A methionine stands at the middle of this binding site, on a helix that also displays phenylalanine and leucine side chains, with charged residues toward either end. The target is a DUF5333 domain-containing protein from Alphaproteobacteria, and its partner is a 68-residue minibinder of three helices. All structures and outcomes here come from computation, and none from experiment.

Target sequence: MKPQLIKSLAIGLAAFAVMGASHTNPVLPPAAPTSTTTDSTLVKPGIKDNAEIFSRLLTVAIGSEIRDNCDTISARKFTVMFYVLGVMNYARKQGFSMDDMDAYRNTKSEQKRLSAATYAYLDKNGVNRDDPASYCPLGRTEIKNKSQIGKLLKSR

Starting binder: NKKKKKFFKYLMKIMKSMSSEEQEKLVDWMLDFVEAIFDDDDFMFIIKSFKKKFKKLLKALKKKKKKN

The two are predicted to dock like this:
Amino acid sequence: MKPQLIKSLAIGLAAFAVMGASHTNPVLPPAAPTSTTTDSTLVKPGIKDNAEIFSRLLTVAIGSEIRDNCDTISARKFTVMFYVLGVMNYARKQGFSMDDMDAYRNTKSEQKRLSAATYAYLDKNGVNRDDPASYCPLGRTEIKNKSQIGKLLKSR
Amino acid sequence: NKKKKKFFKYLMKIMKSMSSEEQEKLVDWMLDFVEAIFDDDDFMFIIKSFKKKFKKLLKALKKKKKKN
């Protein structure tokens, strides 16, 4: 069961990576010559525009990739649960509903952006994605340095 | 378990300001996320057990509000 559930996890993250830049629906100001945009500087930024939320989700995504590939590193279960719950609470305090969060999770362009940032970080830090063992030095470094990523992980 | 008790306290603190519908969505979201990221039977047991207790608590709170 473990490999198939890991496969489902990887498919979830890979689904974040599969779609190209989404052009599915710009908000169309052309329907009215700029008047539909309304001048309103009060338009609330969406979840996608919140760098703190993105940074926290990126931290989890990187930690997940390290855990999935390095067999000598595991997740700190309750720490991860606290961290994820903290992200959701932060988003709620920023004014986002649970429906907003669910819509964000299902947005293909944001899935791709998160995945691209995840793999850029891994590549930059010496990971060969075709070599699972190459994830281990990065994981150990993150743990040693007590980074946000490393705080989610532990050595077996 | 000390970490388990701390987690329940934190979750209850957050949920105190949420509607019952939002609270159920939060717990389901956490369960789905943990299942998707971490395939660990102990995690799933904790989350499922917590979801069950949480739903019972929400039902009791709804009865109290209607009494007012």

The central methionine is the target's Met81, and the binder's first two helices make most of the contacts around it. Each candidate carries substitutions in the binder and is compared with the incumbent, the best design so far.

The first candidate combines K4I and Y10A, and predicted affinity is essentially unchanged. Binder Ile4 rests on target Phe78 as the lysine did, while Ala10 only grazes target Phe82 and Leu85, which the tyrosine covered. The starting design remains the incumbent.

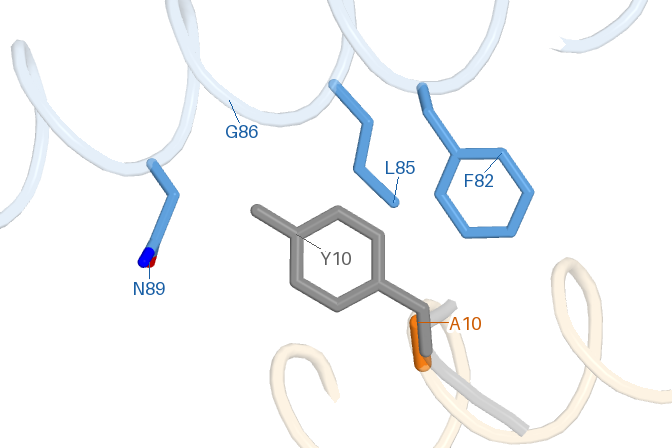
Y10A beside Phe82 and Leu85, with the old side chain in gray, the new one in orange and target residues in blue. The close-ups each come from a single predicted structure, whose polar contacts are dashed; the discussion ignores those that don't recur across predictions.

M18E, M30N and V34A together bring a large predicted loss, with no reliable placement of the binder. Binder Met18 lay against target Arg92 and Met98, and Met30 against target Met81, Leu85 and Met88; Val34 scarcely reached Met81. Polar groups probably suit this greasy surface poorly, though no single substitution can be blamed.

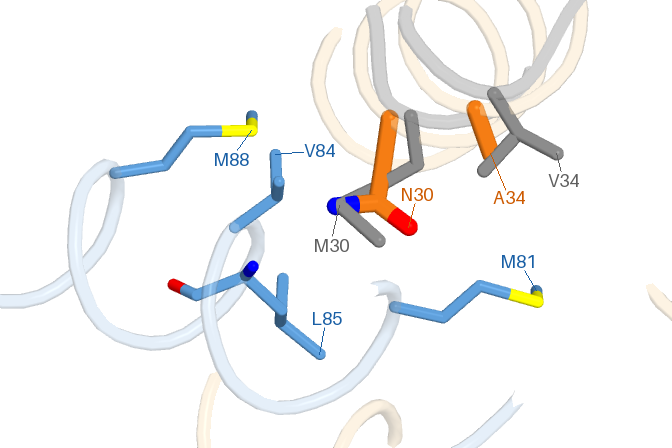
M30N and V34A near target Met81, Leu85 and Met88.

K3M is predicted to improve binding. Binder Lys3 touched target Phe78 but held its positive charge near target Arg76. Methionine keeps the ring contact and adds target Phe82, so relief of repulsion and extra nonpolar contact may both contribute. This candidate becomes the incumbent.

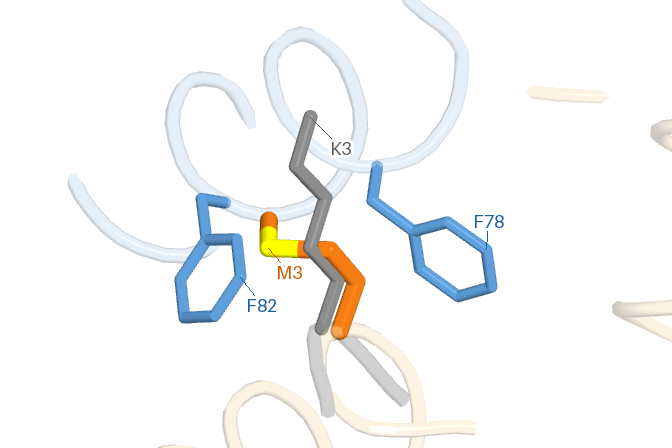
K3M with target Phe78 and Phe82.

With K25Y, predicted affinity falls. Binder Lys25 both leans on target Met98 and forms a salt bridge with target Asp99. Tyrosine preserves only the first interaction, and the substitution is dropped.

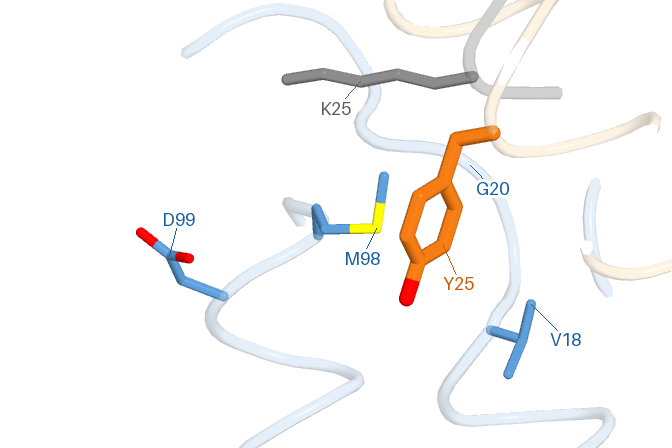
K25Y beside target Met98 and Asp99.

The pair E22L and F38M is predicted to impair binding severely. Binder Glu22 had no lasting contact, whereas Phe38 sat against target Val80. Loss of the ring is a possible cause, but the candidate has no dependable modelled arrangement in which to check it.

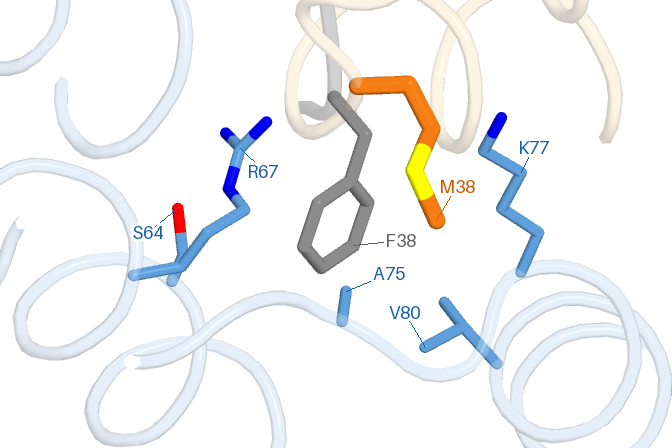
F38M near target Lys77 and Val80.

A candidate bearing K25L is predicted to bind more weakly. Leucine, like tyrosine, stays against target Met98 and forfeits the bridge to Asp99. Since an aromatic and an aliphatic replacement both fall short, the lysine's charge is probably what counts, and it stays.

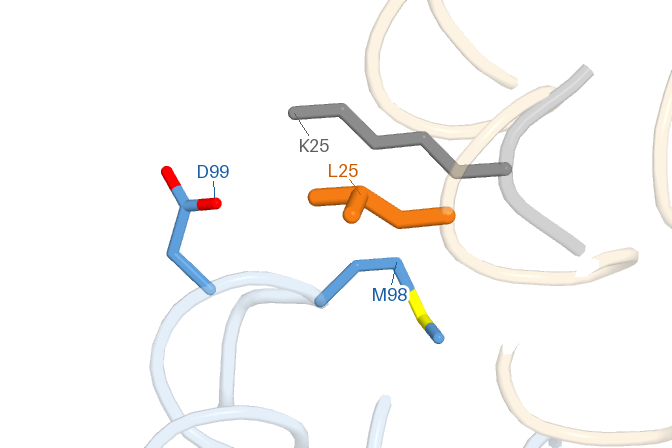
K25L beside target Met98 and Asp99.

When F7N, E22Q and F33M are combined, predicted affinity falls steeply and the binder's position becomes uncertain. Binder Phe7 had covered target Met81, Phe82 and Leu85, and Phe33 had met target Phe16, Met19 and Val84; Glu22 had no stable partner. A small polar asparagine seems ill suited to the first patch, but its effect is not isolated here.

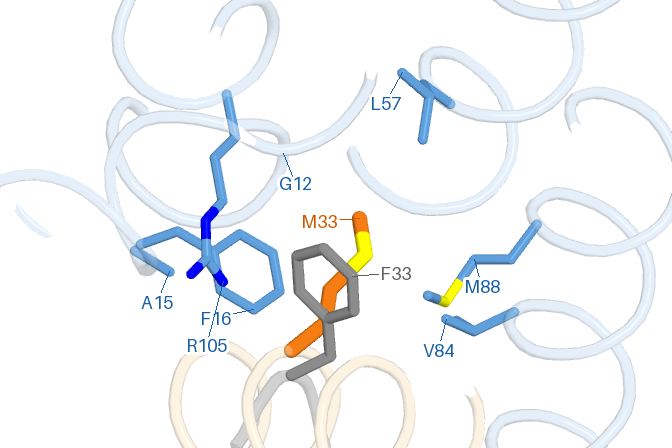
F33M among target Phe16, Leu57 and Val84.

S17D, V34P and D39N are jointly predicted to diminish binding. Binder Ser17 hydrogen-bonded to target Arg92, which the aspartate hardly reaches despite its opposite charge. Pro34 gives up the valine's contact with target Met81 and may also strain its helix. Position 39 makes no consistent contact either way, and the set is discarded.

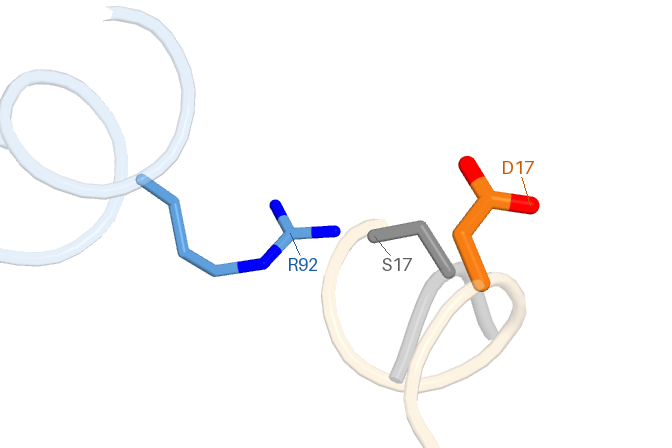
S17D near target Arg92, with the old binder superimposed on the new pose.

L11V, I14L and V34A leave predicted affinity about level. The binder shifts: Val11 nearly loses target Leu85, Leu14 retains target Leu85 and Asn89, and Ala34 withdraws from target Met81. These aliphatic positions appear to tolerate some trimming or reshaping, but the incumbent stands.

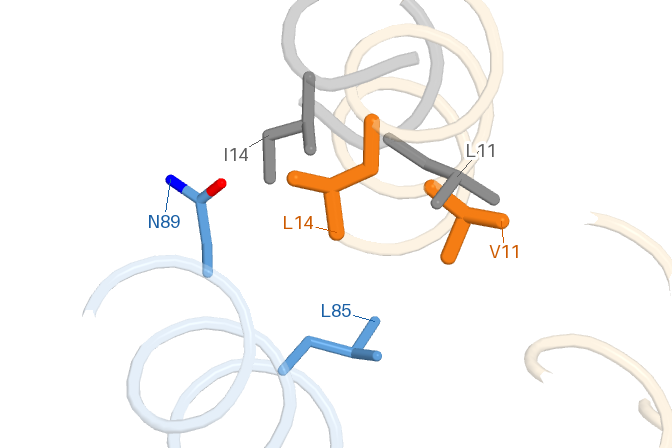
I14L and L11V against target Leu85 and Asn89.

M3F with K6F yields neither a clear predicted gain nor a loss. Binder Phe3 keeps target Phe78 but leaves Phe82, and Phe6 only brushes Phe82, where the lysine had rested. The binder moves, trading contacts elsewhere. The added rings offer no evident advantage and are not retained.

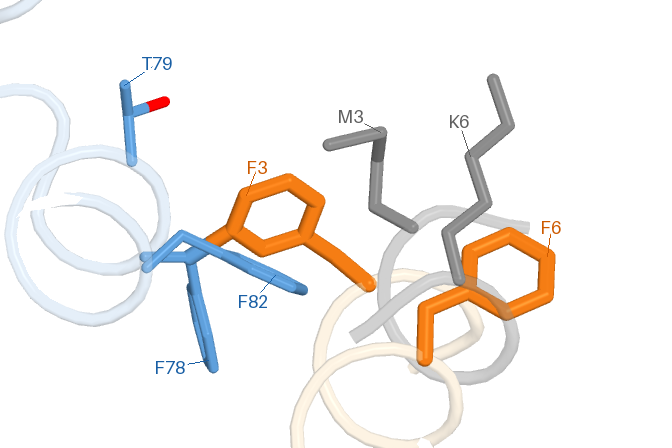
M3F and K6F near target Phe78 and Phe82.

Predicted affinity rises with I14V and I37L. Binder Val14 keeps target Asn89 while releasing Leu85. Where Ile37 only skimmed target Ser64, Leu37 forms a backbone hydrogen bond to it and lies against target Val60. That closer fit may explain the gain, although the two substitutions are not separated. Both enter the incumbent.

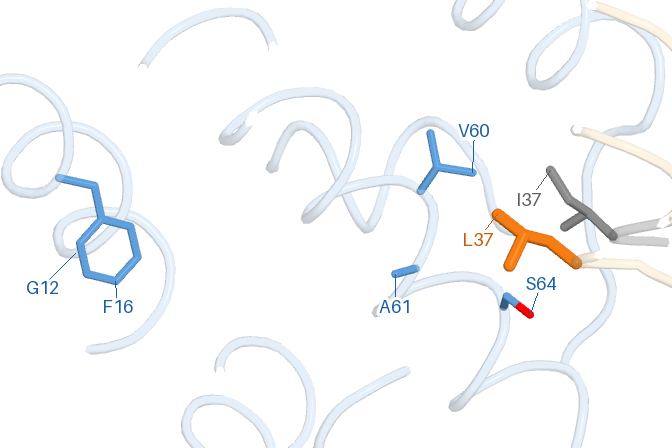
I37L with target Val60 and Ser64.

F7Q alone causes a large predicted loss. The ring of binder Phe7 spans target Phe78, Met81 and Leu85, and with glutamine in its place no convincing complex emerges. A polar amide is presumably a poor cover for these hydrophobic side chains.

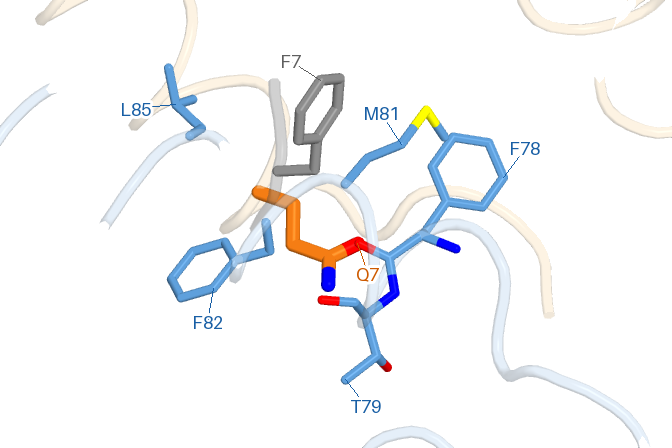
F7Q near target Phe78, Met81 and Leu85, with the variant superimposed on the earlier design's pose.

The candidate with F7M and I46F is predicted to bind far more weakly. Binder Met7 touches target Met81 and Phe82 but abandons Phe78 and Leu85, while Phe46 reaches Phe78 and Met81, where the isoleucine made little contact. The new ring may share the blame. Still, every replacement of Phe7 has accompanied a large predicted loss, suggesting that its shape matters as well as its hydrophobicity.

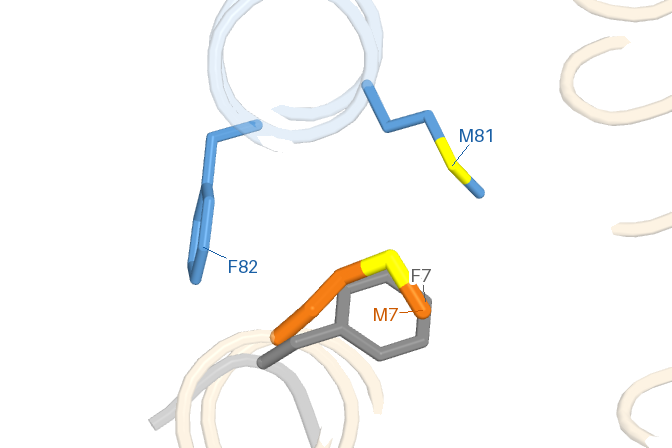
F7M beside target Met81 and Phe82, with the old binder superimposed on the new pose.

F33L produces a predicted gain. In the incumbent, binder Phe33 contacts target Leu57, Val60 and Val84; leucine keeps Val84 and meets Met81 instead. Binder Leu37 also gains target Lys77 and Met81, and the backbone of binder Ala36 hydrogen-bonds to target Arg67. The smaller side chain may let the second helix settle better, and it is carried forward.

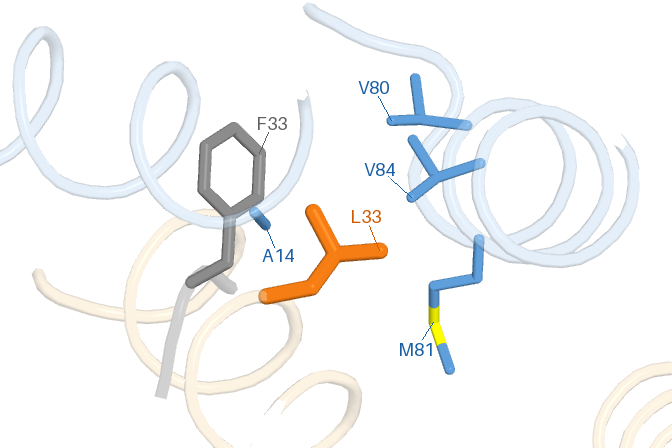
F33L with target Met81 and Val84, with the old binder superimposed on the new pose.

Together, M18L, F43E and K66A are predicted to boost binding. Binder Leu18 holds target Arg92 but loses Met98. Phe43 had no steady partner in the incumbent, whereas Glu43 forms a salt bridge with target Lys77. Position 66 stays out of contact. The new charge pair is a plausible but unproven source of the gain, and all three substitutions are kept.

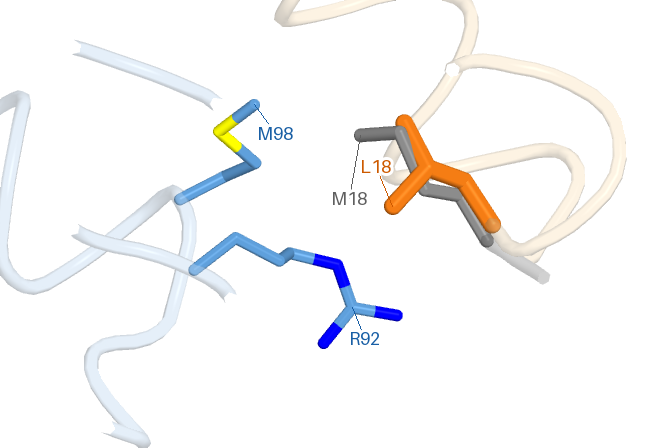
M18L near target Arg92 and Met98.

With A36Y and F50I, the candidate is predicted to bind more tightly. Binder Tyr36 preserves the alanine's backbone bond to target Arg67, lays its ring against target Ala14, Ala17 and Arg67, and adds hydrogen bonds to target Ser64, Arg67 and Asp68. Binder Ile50 retains target Phe78 but releases Met81. A ring with a polar tip suits such a mixed surface and probably contributes most, though it is not tested alone. This is the new incumbent.

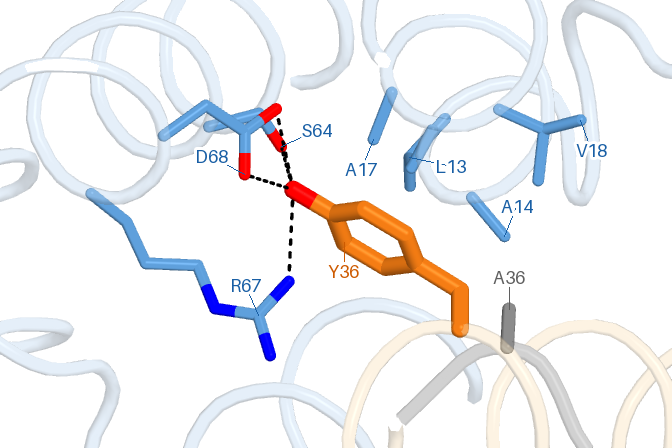
A36Y among target Ala14, Ala17, Ser64, Arg67 and Asp68.

K4I, Y10A and W29A send predicted affinity sharply down. Binder Ile4 still meets target Phe78, and Ala10 keeps target Phe82 while losing Leu85, Gly86 and a hydrogen bond to Asn89. Binder Trp29 had stretched across target Met88, Met98, Met101, Asp102 and Arg105, a surface alanine cannot cover. Because the first two substitutions were neutral in the starting design, the missing indole is the likeliest cause.

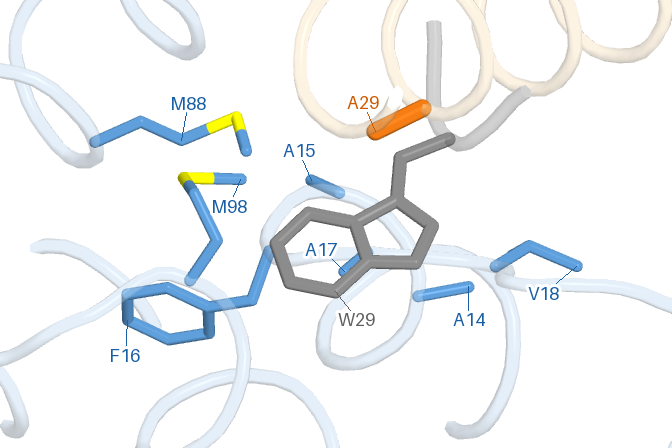
W29A near target Met88 and Met98.

Y10L makes little difference to predicted binding. Leucine maintains contact with target Phe82 and Leu85 but lacks the tyrosine's reach to Gly86 and its hydrogen bond to Asn89. That bond appears dispensable, and the incumbent is unchanged.

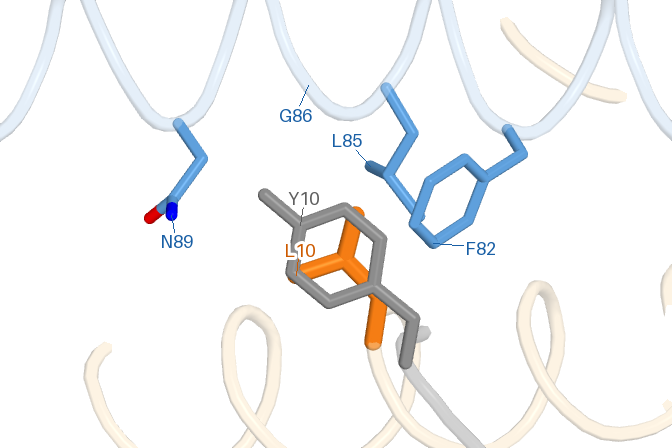
Y10L beside target Phe82, Leu85 and Asn89.

The best design overall carries K3M, I14V, M18L, F33L, A36Y, I37L, F43E, F50I and K66A. Its interface is modelled with confidence, and it is predicted to bind far more tightly than the starting design.

Final binder: NKMKKKFFKYLMKVMKSLSSEEQEKLVDWMLDLVEYLFDDDDEMFIIKSIKKKFKKLLKALKKKKAKN

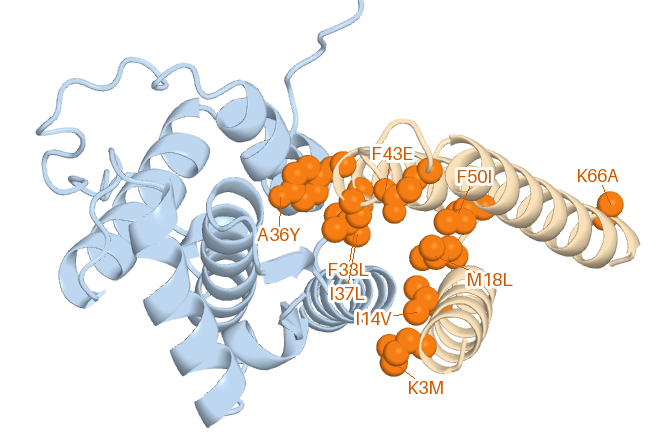
The final complex, with the target in pale blue, the binder in pale orange and side chains that differ from the start as orange spheres.

The predictions favor a hydrophobic center with matched polar groups around it. The strongest evidence is for binder Phe7 over target Phe78, Met81 and Leu85, followed by Trp29 over target Met88, Met98 and Met101. Methionine suits binder position 3, and leucine suits position 33 against target Met81 and Val84. Substitutions made in groups also support Leu37, Tyr36 beside target Ser64, Arg67 and Asp68, and Glu43 opposite target Lys77. Binder position 25 favors a positive charge facing target Asp99, while positions 4, 10, 11 and 14 allow some latitude.

The predictions argue against replacing Phe7, shrinking Trp29, exchanging Lys25 for a hydrophobic residue, or placing lysine near target Arg76. With less certainty, they also discourage polar residues at binder positions 18 and 30, proline at 34 and removal of the ring at 38.